# Substitutions in a minibinder against an Acetobacteraceae nucleotidyltransferase

The target was a nucleotidyltransferase from Acetobacteraceae.

Target sequence: MRGAFRFQDYLIHMRDAQADAVSFIGTMSREEFLQDRRTQQAVVMSLIIIGEAASKIINAWPEIKHTYPDIPWGAMRGMRNRIAHGYFAVDYGMVWDTVRDALPALGQQLDLLLKEIQRP

Starting binder: PSELEKMLEKAIAEIAKKYGLNYEHVADTALDIFYDVLDEYGEEDEETLVEKTIKRLKREMKVEAKTGGEAEARKRKKWRIVVRRPRFRRRRR

This is the structural model for those sequences.
Amino acid sequence: MRGAFRFQDYLIHMRDAQADAVSFIGTMSREEFLQDRRTQQAVVMSLIIIGEAASKIINAWPEIKHTYPDIPWGAMRGMRNRIAHGYFAVDYGMVWDTVRDALPALGQQLDLLLKEIQRP
Amino acid sequence: PSELEKMLEKAIAEIAKKYGLNYEHVADTALDIFYDVLDEYGEEDEETLVEKTIKRLKREMKVEAKTGGEAEARKRKKWRIVVRRPRFRRRRR
Repeated sequence: MRGAFRFQDYLIHMRDAQADAVSFIGTMSREEFLQDRRTQQAVVMSLIIIGEAASKIINAWPEIKHTYPDIPWGAMRGMRNRIAHGYFAVDYGMVWDTVRDALPALGQQLDLLLKEIQRP
Repeated sequence: PSELEKMLEKAIAEIAKKYGLNYEHVADTALDIFYDVLDEYGEEDEETLVEKTIKRLKREMKVEAKTGGEAEARKRKKWRIVVRRPRFRRRRR
């Protein structure tokens, strides 16, 4: 029971952070994002939350990589670790690319997974 | 290279060979796990951190072998926010 609650809770945190990152950029252009330190920091925090949730899920339920292979569990963990343990500045162009090119699909995948675990 | 680094590199090579996985992917995964272990057990000595890392790495790579490790390597590349090269990656090889 506690394990199932933690799994769903991590997924919800991940989905909320995914939605937050998308929302924080909103209708900004790439150039506006690259000049907006506040939005950059908010989005990076959201990416850290996503990756921490992925790390917890992988460690507790490593079979998730097999049962839901389309969700990039390892990549999200690696993203957070590079942000948290990097010695140089974050590349905000790559942050922009991640939010624009990867997060929408992640949101759809998380919605499907959350719906499936709530079925019974 | 330190004795602990040699131990980890040996484990990475053995796991990559055992499961038919790309060496660099296994090494990148090991580094990610090490940071997770460090964040959770940072007060433990380095030998303990490396042992926990190897244990988790074996578990994860066994699972990845069921679905093919190449897909995970491609997903990791797409999600890169890289400031520094992982130290388990040797020169261009």

All structures and effects on binding were computed, and none was tested by experiment.

## Step 1: E60Y and V82D

The binder's Glu60, on helix 3, lay against target Ile58 and formed salt bridges with Lys65 and Arg77, while its strand residue Val82 rested on target Arg82. After E60Y and V82D, the binder showed a large loss in predicted affinity relative to the starting design, which remained the incumbent. The variant could not be placed reliably. Losing the salt bridges or putting a charge at a packing position could each explain that.

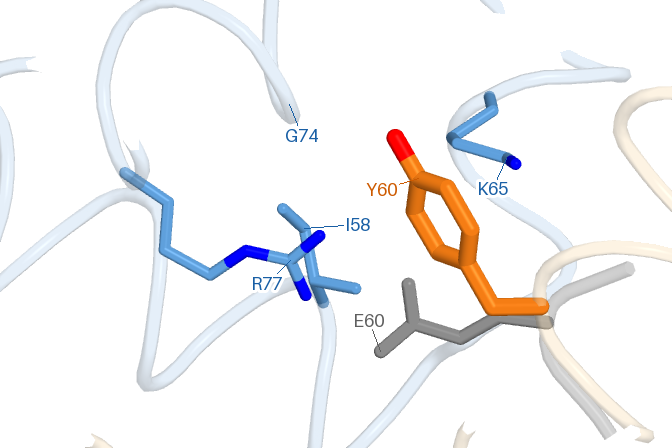
E60Y, with the old side chain in gray, the new one in orange, and target Ile58, Lys65, Gly74 and Arg77 in blue. These views use one predicted model apiece and draw its polar contacts as dashes; only those that persist from model to model count as bonds in the text.

## Step 2: R59I and K78A

On binder helix 3, Arg59 hydrogen-bonded to the target's Asn59 backbone and leaned on Pro62; on helix 4, Lys78 grazed target Asp101. The binder with R59I and K78A was predicted to outbind the incumbent, and both substitutions were carried forward. Ile59 kept the proline contact and the Ala78 backbone bonded to target Thr98, although binder Asp32 left target Arg77. Shedding long, flexible side chains may have let the helices settle better, but neither substitution was tested alone.

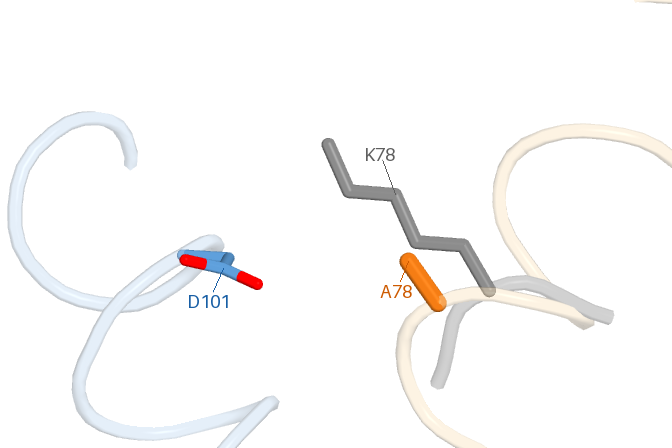
K78A beside target Asp101.

## Step 3: Y35W and K66R

The binder's Tyr35, on helix 2, sat against target Asn81 and His85, and its Lys66, on helix 3, just reached target Glu63. Of the incumbent and the Y35W/K66R variant, neither was the better binder in the prediction, so the incumbent stayed. Trp35 kept the same partners, while Arg66 formed a salt bridge with target Glu63 and packed and hydrogen-bonded with His66. Conserving ring and charge apparently preserved the fit, with no net benefit from the added contacts.

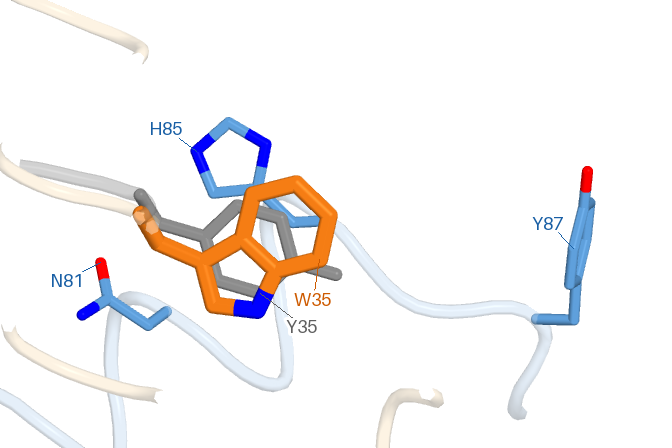
Y35W with target Asn81, His85 and Tyr87.

## Step 4: E64Y and W79A

Glu64 on binder helix 3 paired with target Lys65. Trp79 on helix 4 filled a target pocket lined by Pro72, Ala75, Met76, Met79, Thr98, Ala102, Leu103 and Leu106. With E64Y and W79A, modelled binding dropped sharply, and the pair was discarded. No dependable pose emerged. Emptying a largely hydrophobic pocket seemed the likeliest cause, though a salt bridge was removed too.

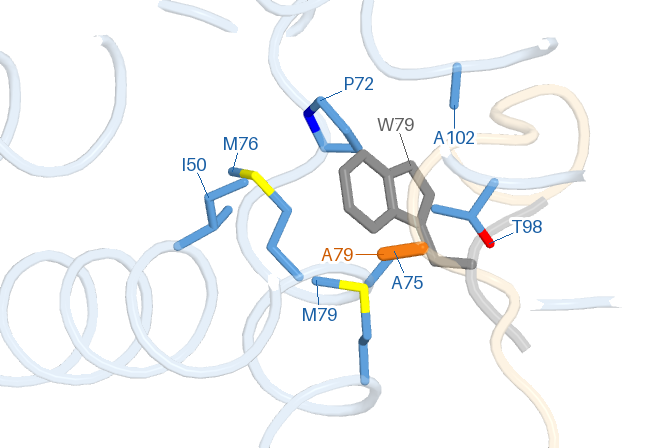
W79A among target Ile50, Pro72, Ala75, Met76, Met79, Thr98 and Ala102.

## Step 5: R56N and E72Q

The binder's Arg56, on helix 3, hydrogen-bonded to target Asn59, and its Glu72, on helix 4, brushed target Lys65 and Gly74. Set against the incumbent, the R56N/E72Q variant was computed to be an equivalent binder and was not kept. Asn56 found no lasting partner, but Gln72 bonded to the target backbone at Pro69, Ile71, Trp73 and Gly74. An amide can both donate and accept hydrogen bonds, which suits exposed backbone and may have offset the loss at position 56.

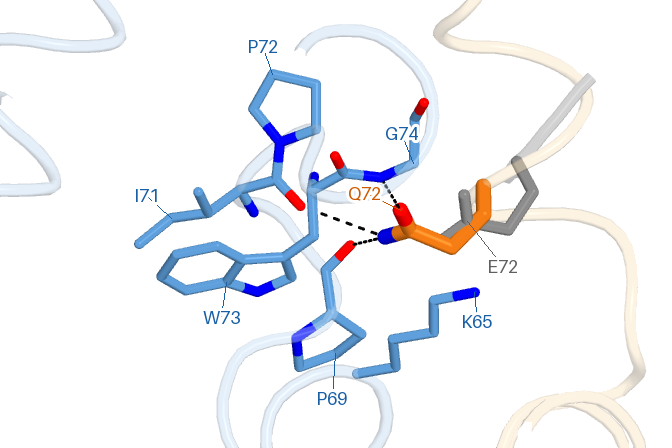
E72Q with target Lys65, Pro69 and Ile71 through Gly74.

## Step 6: Y35L and D39Y

On binder helix 2, Tyr35 covered target Asn81 and His85, while Asp39 made a salt bridge to target Arg80 and a hydrogen bond to His85. The effect of Y35L and D39Y was to lower predicted affinity, leaving the incumbent in place. Leu35 retained its neighbors, whereas Tyr39 only skimmed Arg80 and His85. That pointed to the missing carboxylate, without clearing the leucine.

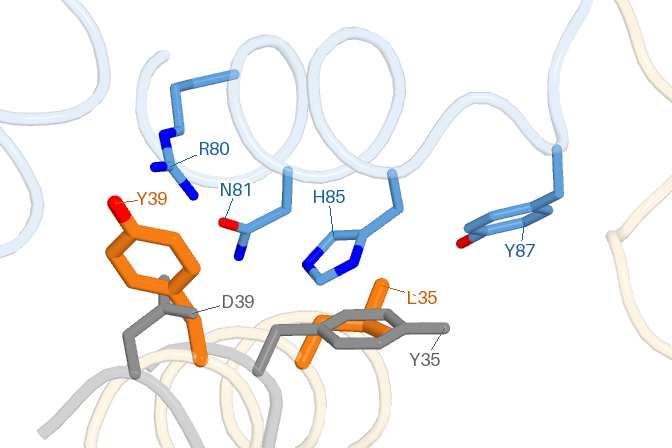
Y35L and D39Y near target Arg80, Asn81, His85 and Tyr87.

## Step 7: D32N and E64R

The binder's Asp32, on helix 2, bonded through its backbone to target Asn81, and its Glu64 paired with target Lys65. After D32N and E64R, predicted affinity fell far below that of the incumbent, which stood. The modelled complex was too uncertain to read. Reversing the charge opposite a lysine was the obvious suspect, although neutralizing Asp32 near target arginines could also have hurt.

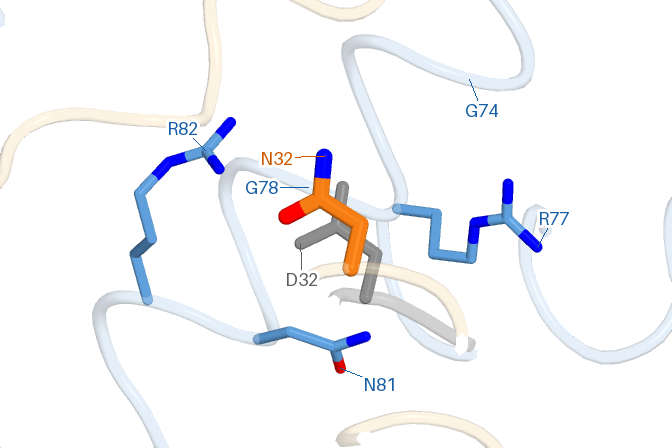
D32N, overlaid on the earlier design's pose, with target Gly74, Arg77, Gly78, Asn81 and Arg82.

## Step 8: R56F and R76N

Binder Arg56 bonded to target Asn59, and binder Arg76, on helix 4, sat near the similarly charged target Arg82. The binder with R56F and R76N was predicted to underperform the incumbent and was dropped. Phe56 made no persistent contact, and Asn76 rested on target Ala75. Removing an apparent repulsion thus brought no net gain. The contacts did not explain this well, since the Asn59 bond had also gone in step 5 without net cost.

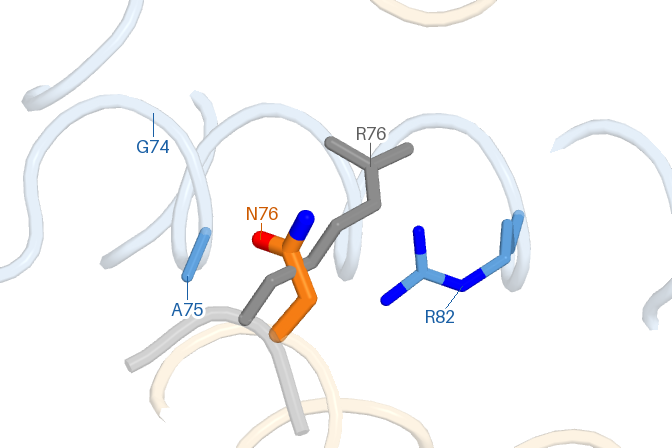
R76N with target Gly74, Ala75 and Arg82.

## Step 9: A78L and R85N

The backbone of binder Ala78 bonded to target Thr98, and Arg85, in the loop after the binder's strand, lay on target Phe88. Between the incumbent and the A78L/R85N variant, the prediction favored neither, and the incumbent was retained. Leu78 kept the backbone bond and reached target Ala102. Asn85 stayed on Phe88 and added a main-chain bond with target Tyr87. Both sites seemed to tolerate these side chains, perhaps because their hydrogen bonds ran through the backbone.

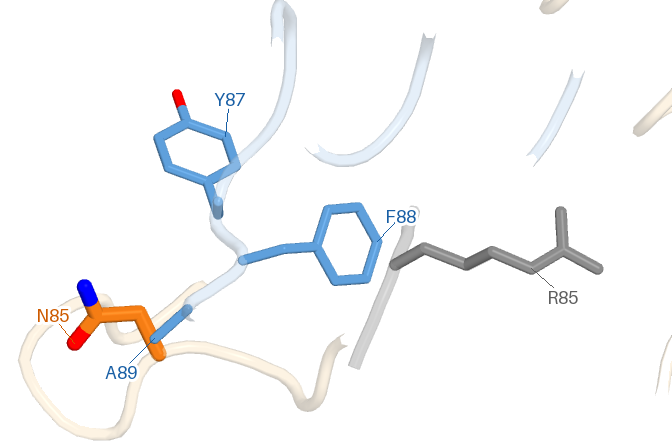
R85N, with the old binder overlaid on the new pose, beside target Tyr87, Phe88 and Ala89.

## Step 10: D28Q and A71R

Neither Asp28 on binder helix 2 nor Ala71 on helix 4 had a consistent partner on the target. With D28Q and A71R, modelled binding rose, and this variant became the incumbent. Arg71 lay across target Pro69 and formed a salt bridge with Asp70, while Gln28 only brushed target Arg82. Binder Glu40 also gained a hydrogen bond to target Asn59. Reaching the acidic side chain with a long cation was the most plausible benefit, though Gln28 may have contributed.

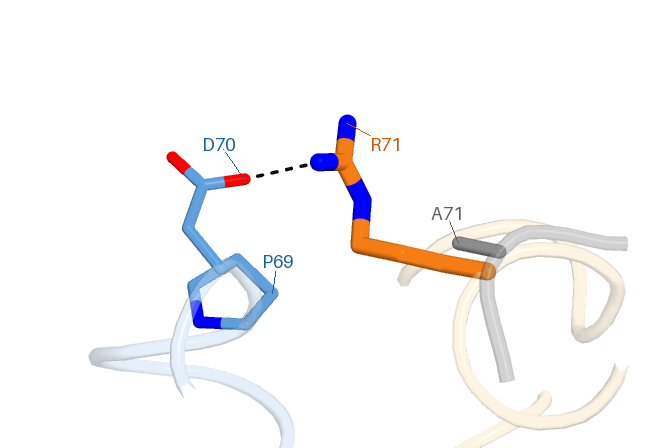
A71R with target Pro69 and Asp70.

## Step 11: Y35W and V82L

Binder Tyr35 still met target Asn81 and His85, and binder Val82 now nestled among target Arg82, Phe88, Ala89 and Val90. Set against the incumbent, the Y35W/V82L variant was a weaker predicted binder and was set aside. Trp35 kept its partners, but Leu82 moved to target Met94 and a main-chain bond with Asp91. Hydrogen bonds from binder Glu40, Glu72 and Ala78 disappeared. As Y35W had been tolerated in step 3, the likelier cause was leucine shifting a strand that suited the β-branched valine.

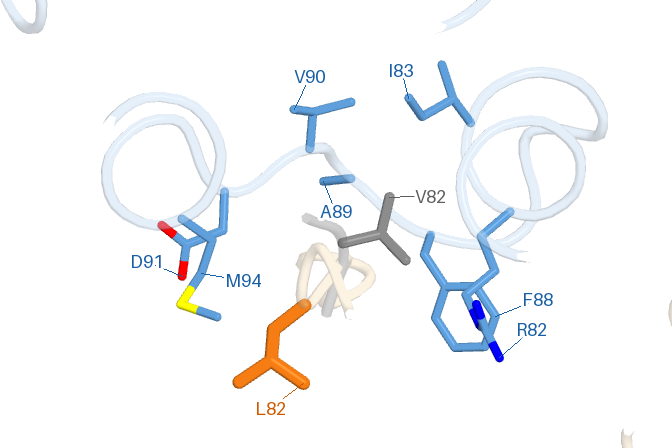
V82L with target Arg82, Ile83, Phe88 through Asp91, and Met94.

## Step 12: E72D and K75M

On binder helix 4, Glu72 bonded to the target's Gly74 backbone, while Lys75 bonded to the target's Asp70 backbone and lay along Asp70 and Pro72. Together, E72D and K75M greatly lowered predicted affinity, so neither was kept. Asp72 lost touch with the target, Met75 retained only Pro72, and the binder's strand lost some packing. Aspartate was probably too short to reach, and methionine lacked the amino group to donate lysine's hydrogen bond.

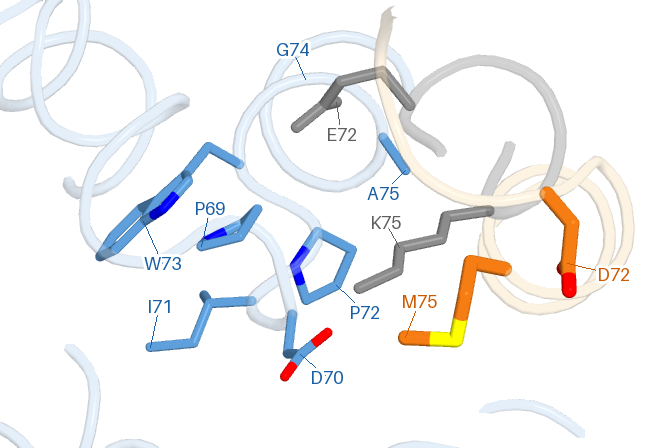
K75M and E72D along target Pro69 through Ala75.

## Step 13: V83G and P86L

Val83 in the binder's strand made a main-chain bond with target Ala89 and touched Met94; Pro86, in the following loop, had no regular partner. After V83G and P86L, the binder lost predicted affinity, and the incumbent remained. Gly83 merely grazed target Phe88, Leu86 stayed unengaged, and binder Arg85 lost its main-chain bond with target Tyr87. Both substitutions added backbone freedom, which may have frayed the strand pairing.

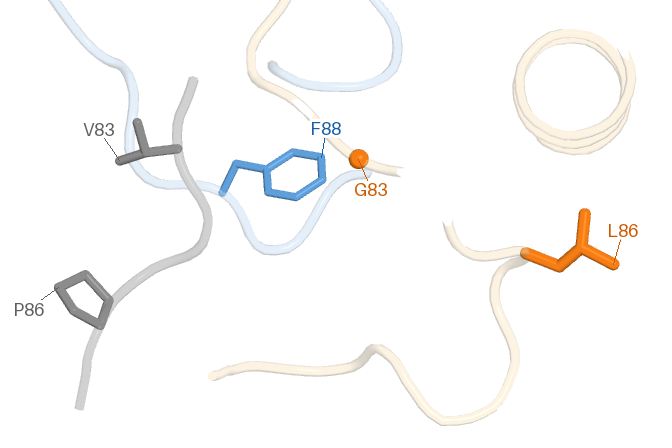
V83G and P86L, with the old binder overlaid on the new pose, near target Phe88.

## Step 14: D36Y and R85I

Asp36 on binder helix 2 hydrogen-bonded to target Ser55 and Asn81 and formed a salt bridge with Arg77. Binder Arg85 paired with the target's Tyr87 main chain and lay against Tyr87 and Ala89. The binder with D36Y and R85I was predicted to fall far short of the incumbent and was discarded. Tyr36 met only target Asn59, Ile85 disengaged, and binder Asp39 lost its bonds to target Arg80 and His85. A bulky ring probably disrupted the polar network along helix 2, with the loop possibly adding to the loss.

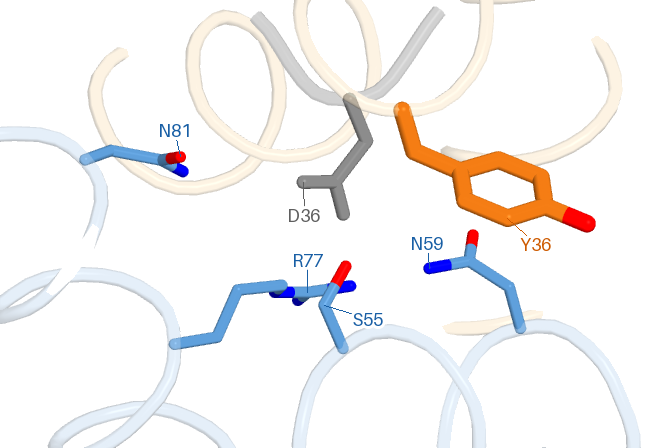
D36Y with target Ser55, Asn59, Arg77 and Asn81.

## Step 15: D32Y and Y35Q

The binder's Asp32 backbone bonded to target Asn81, and its Tyr35 covered that residue and target His85. Of the incumbent and the D32Y/Y35Q variant, the better predicted binder was by far the incumbent, which stayed. The variant had no trustworthy placement, so the cause remained open. Lost charge or added bulk at position 32 could have mattered, as could poorer packing at 35.

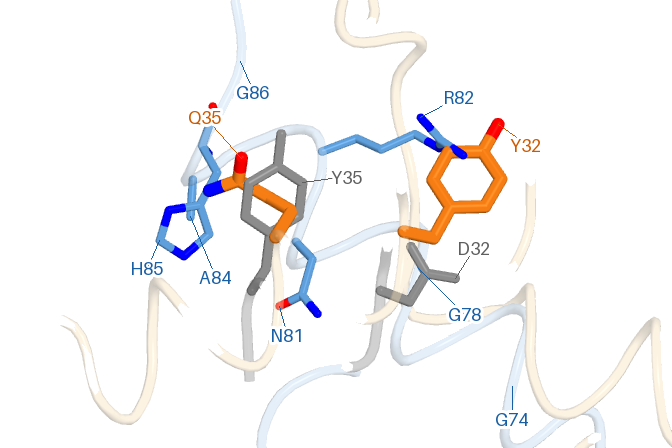
D32Y and Y35Q, overlaid on the earlier design's pose, near target Gly78, Asn81, Arg82 and His85.

## Step 16: K75N and R80K

Binder Lys75 engaged target Asp70 and Pro72, while the binder's loop residue Arg80 lightly touched target Met94 and Thr98. With K75N and R80K, modelled binding dropped, and the pair was not retained. Asn75 kept only Pro72, and Lys80 made glancing contact with target Arg82 and Met94. As in step 12, the bond to the Asp70 backbone vanished, suggesting that position 75 needed lysine's reach as well as a donor.

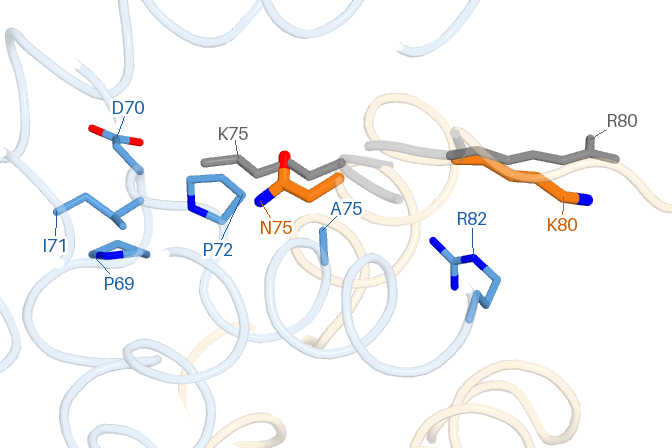
K75N and R80K with target Pro69 through Pro72, Ala75 and Arg82.

## Step 17: R71Y and R76S

Binder Arg71 lay on target Pro69 and paired with Asp70, and binder Arg76 remained near target Arg82. Against the incumbent, the R71Y/R76S variant was computed to bind more weakly and was dropped. Tyr71 touched both former partners but offered Asp70 a hydrogen bond in place of the salt bridge; Ser76 scarcely reached target Ala75. The lost charge pair was a plausible cause, although Arg76 had also been replaced in the setback at step 8.

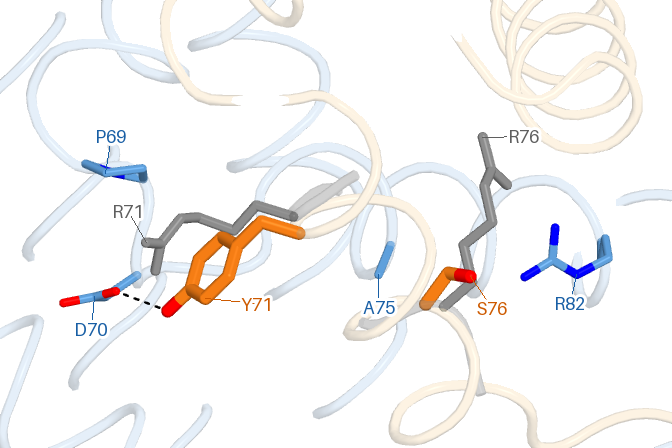
R71Y and R76S with target Pro69, Asp70, Ala75 and Arg82.

## Step 18: I59V and R85Y

Binder Ile59 rested on target Pro62, and binder Arg85 lay against target Tyr87 and Ala89, sharing a main-chain bond with the former. I59V and R85Y together lowered predicted affinity, and the incumbent stood. Val59 still met the proline, but Tyr85 only brushed target Phe88, and binder Glu40 lost its bond to target Asn59. Loosening of the loop seemed a likelier reason than the trimmed side chain at 59.

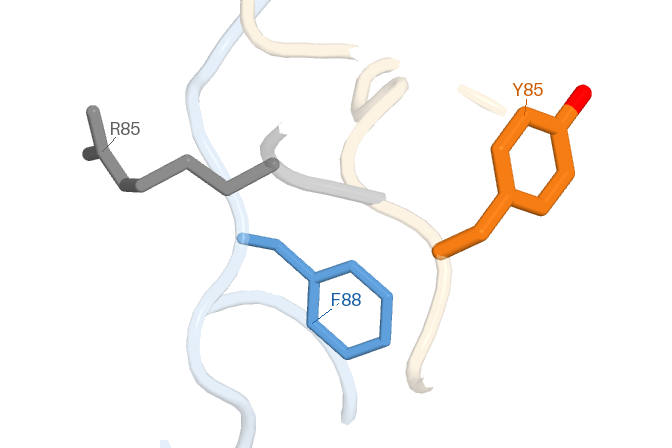
R85Y, with the old binder overlaid on the new pose, beside target Phe88.

## The design with D28Q, R59I, A71R and K78A

The best design overall came from step 10 and was predicted to bind far better than the start, with a confidently modelled interface.

Final binder: PSELEKMLEKAIAEIAKKYGLNYEHVAQTALDIFYDVLDEYGEEDEETLVEKTIKRLKIEMKVEAKTGGEREARKRKAWRIVVRRPRFRRRRR

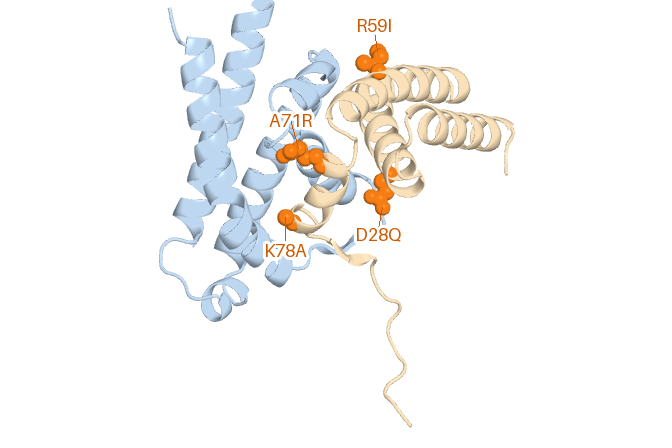
The final complex, with the target in pale blue, the binder in pale orange and the side chains changed from the start as orange spheres.

## What this target wanted from a binder

Because substitutions came in pairs, preferences at single positions remained inferences. The predictions favored a large hydrophobic anchor, binder Trp79, in the pocket around target Met76, Met79 and Leu103, with binder Ile81 packing nearby. They also favored acids at binder positions 36, 39, 60 and 64, facing target Arg77, Arg80 and Lys65, and probably aspartate at 32. Either tyrosine or tryptophan served at binder position 35.

On helix 4, the predictions favored long cations, Arg71 and Lys75, around target Asp70, and glutamate or glutamine at binder position 72 to reach the target's backbone. Beyond it, binder Val82, Val83 and Arg85 ran along target Tyr87 to Val90, with asparagine also tolerated at 85. The modelled gains came from changes around these anchors: binder Ile59 with Ala78, and Gln28 with Arg71.

The changes to avoid were shrinking the tryptophan anchor, turning interface acids into aromatics or cations, replacing binder Lys75, and putting leucine at 82, glycine at 83 or bulky hydrophobic residues at 85. Both variants lacking binder Arg76 also lost predicted affinity, so its apparent repulsion with the target was not reason enough to remove it.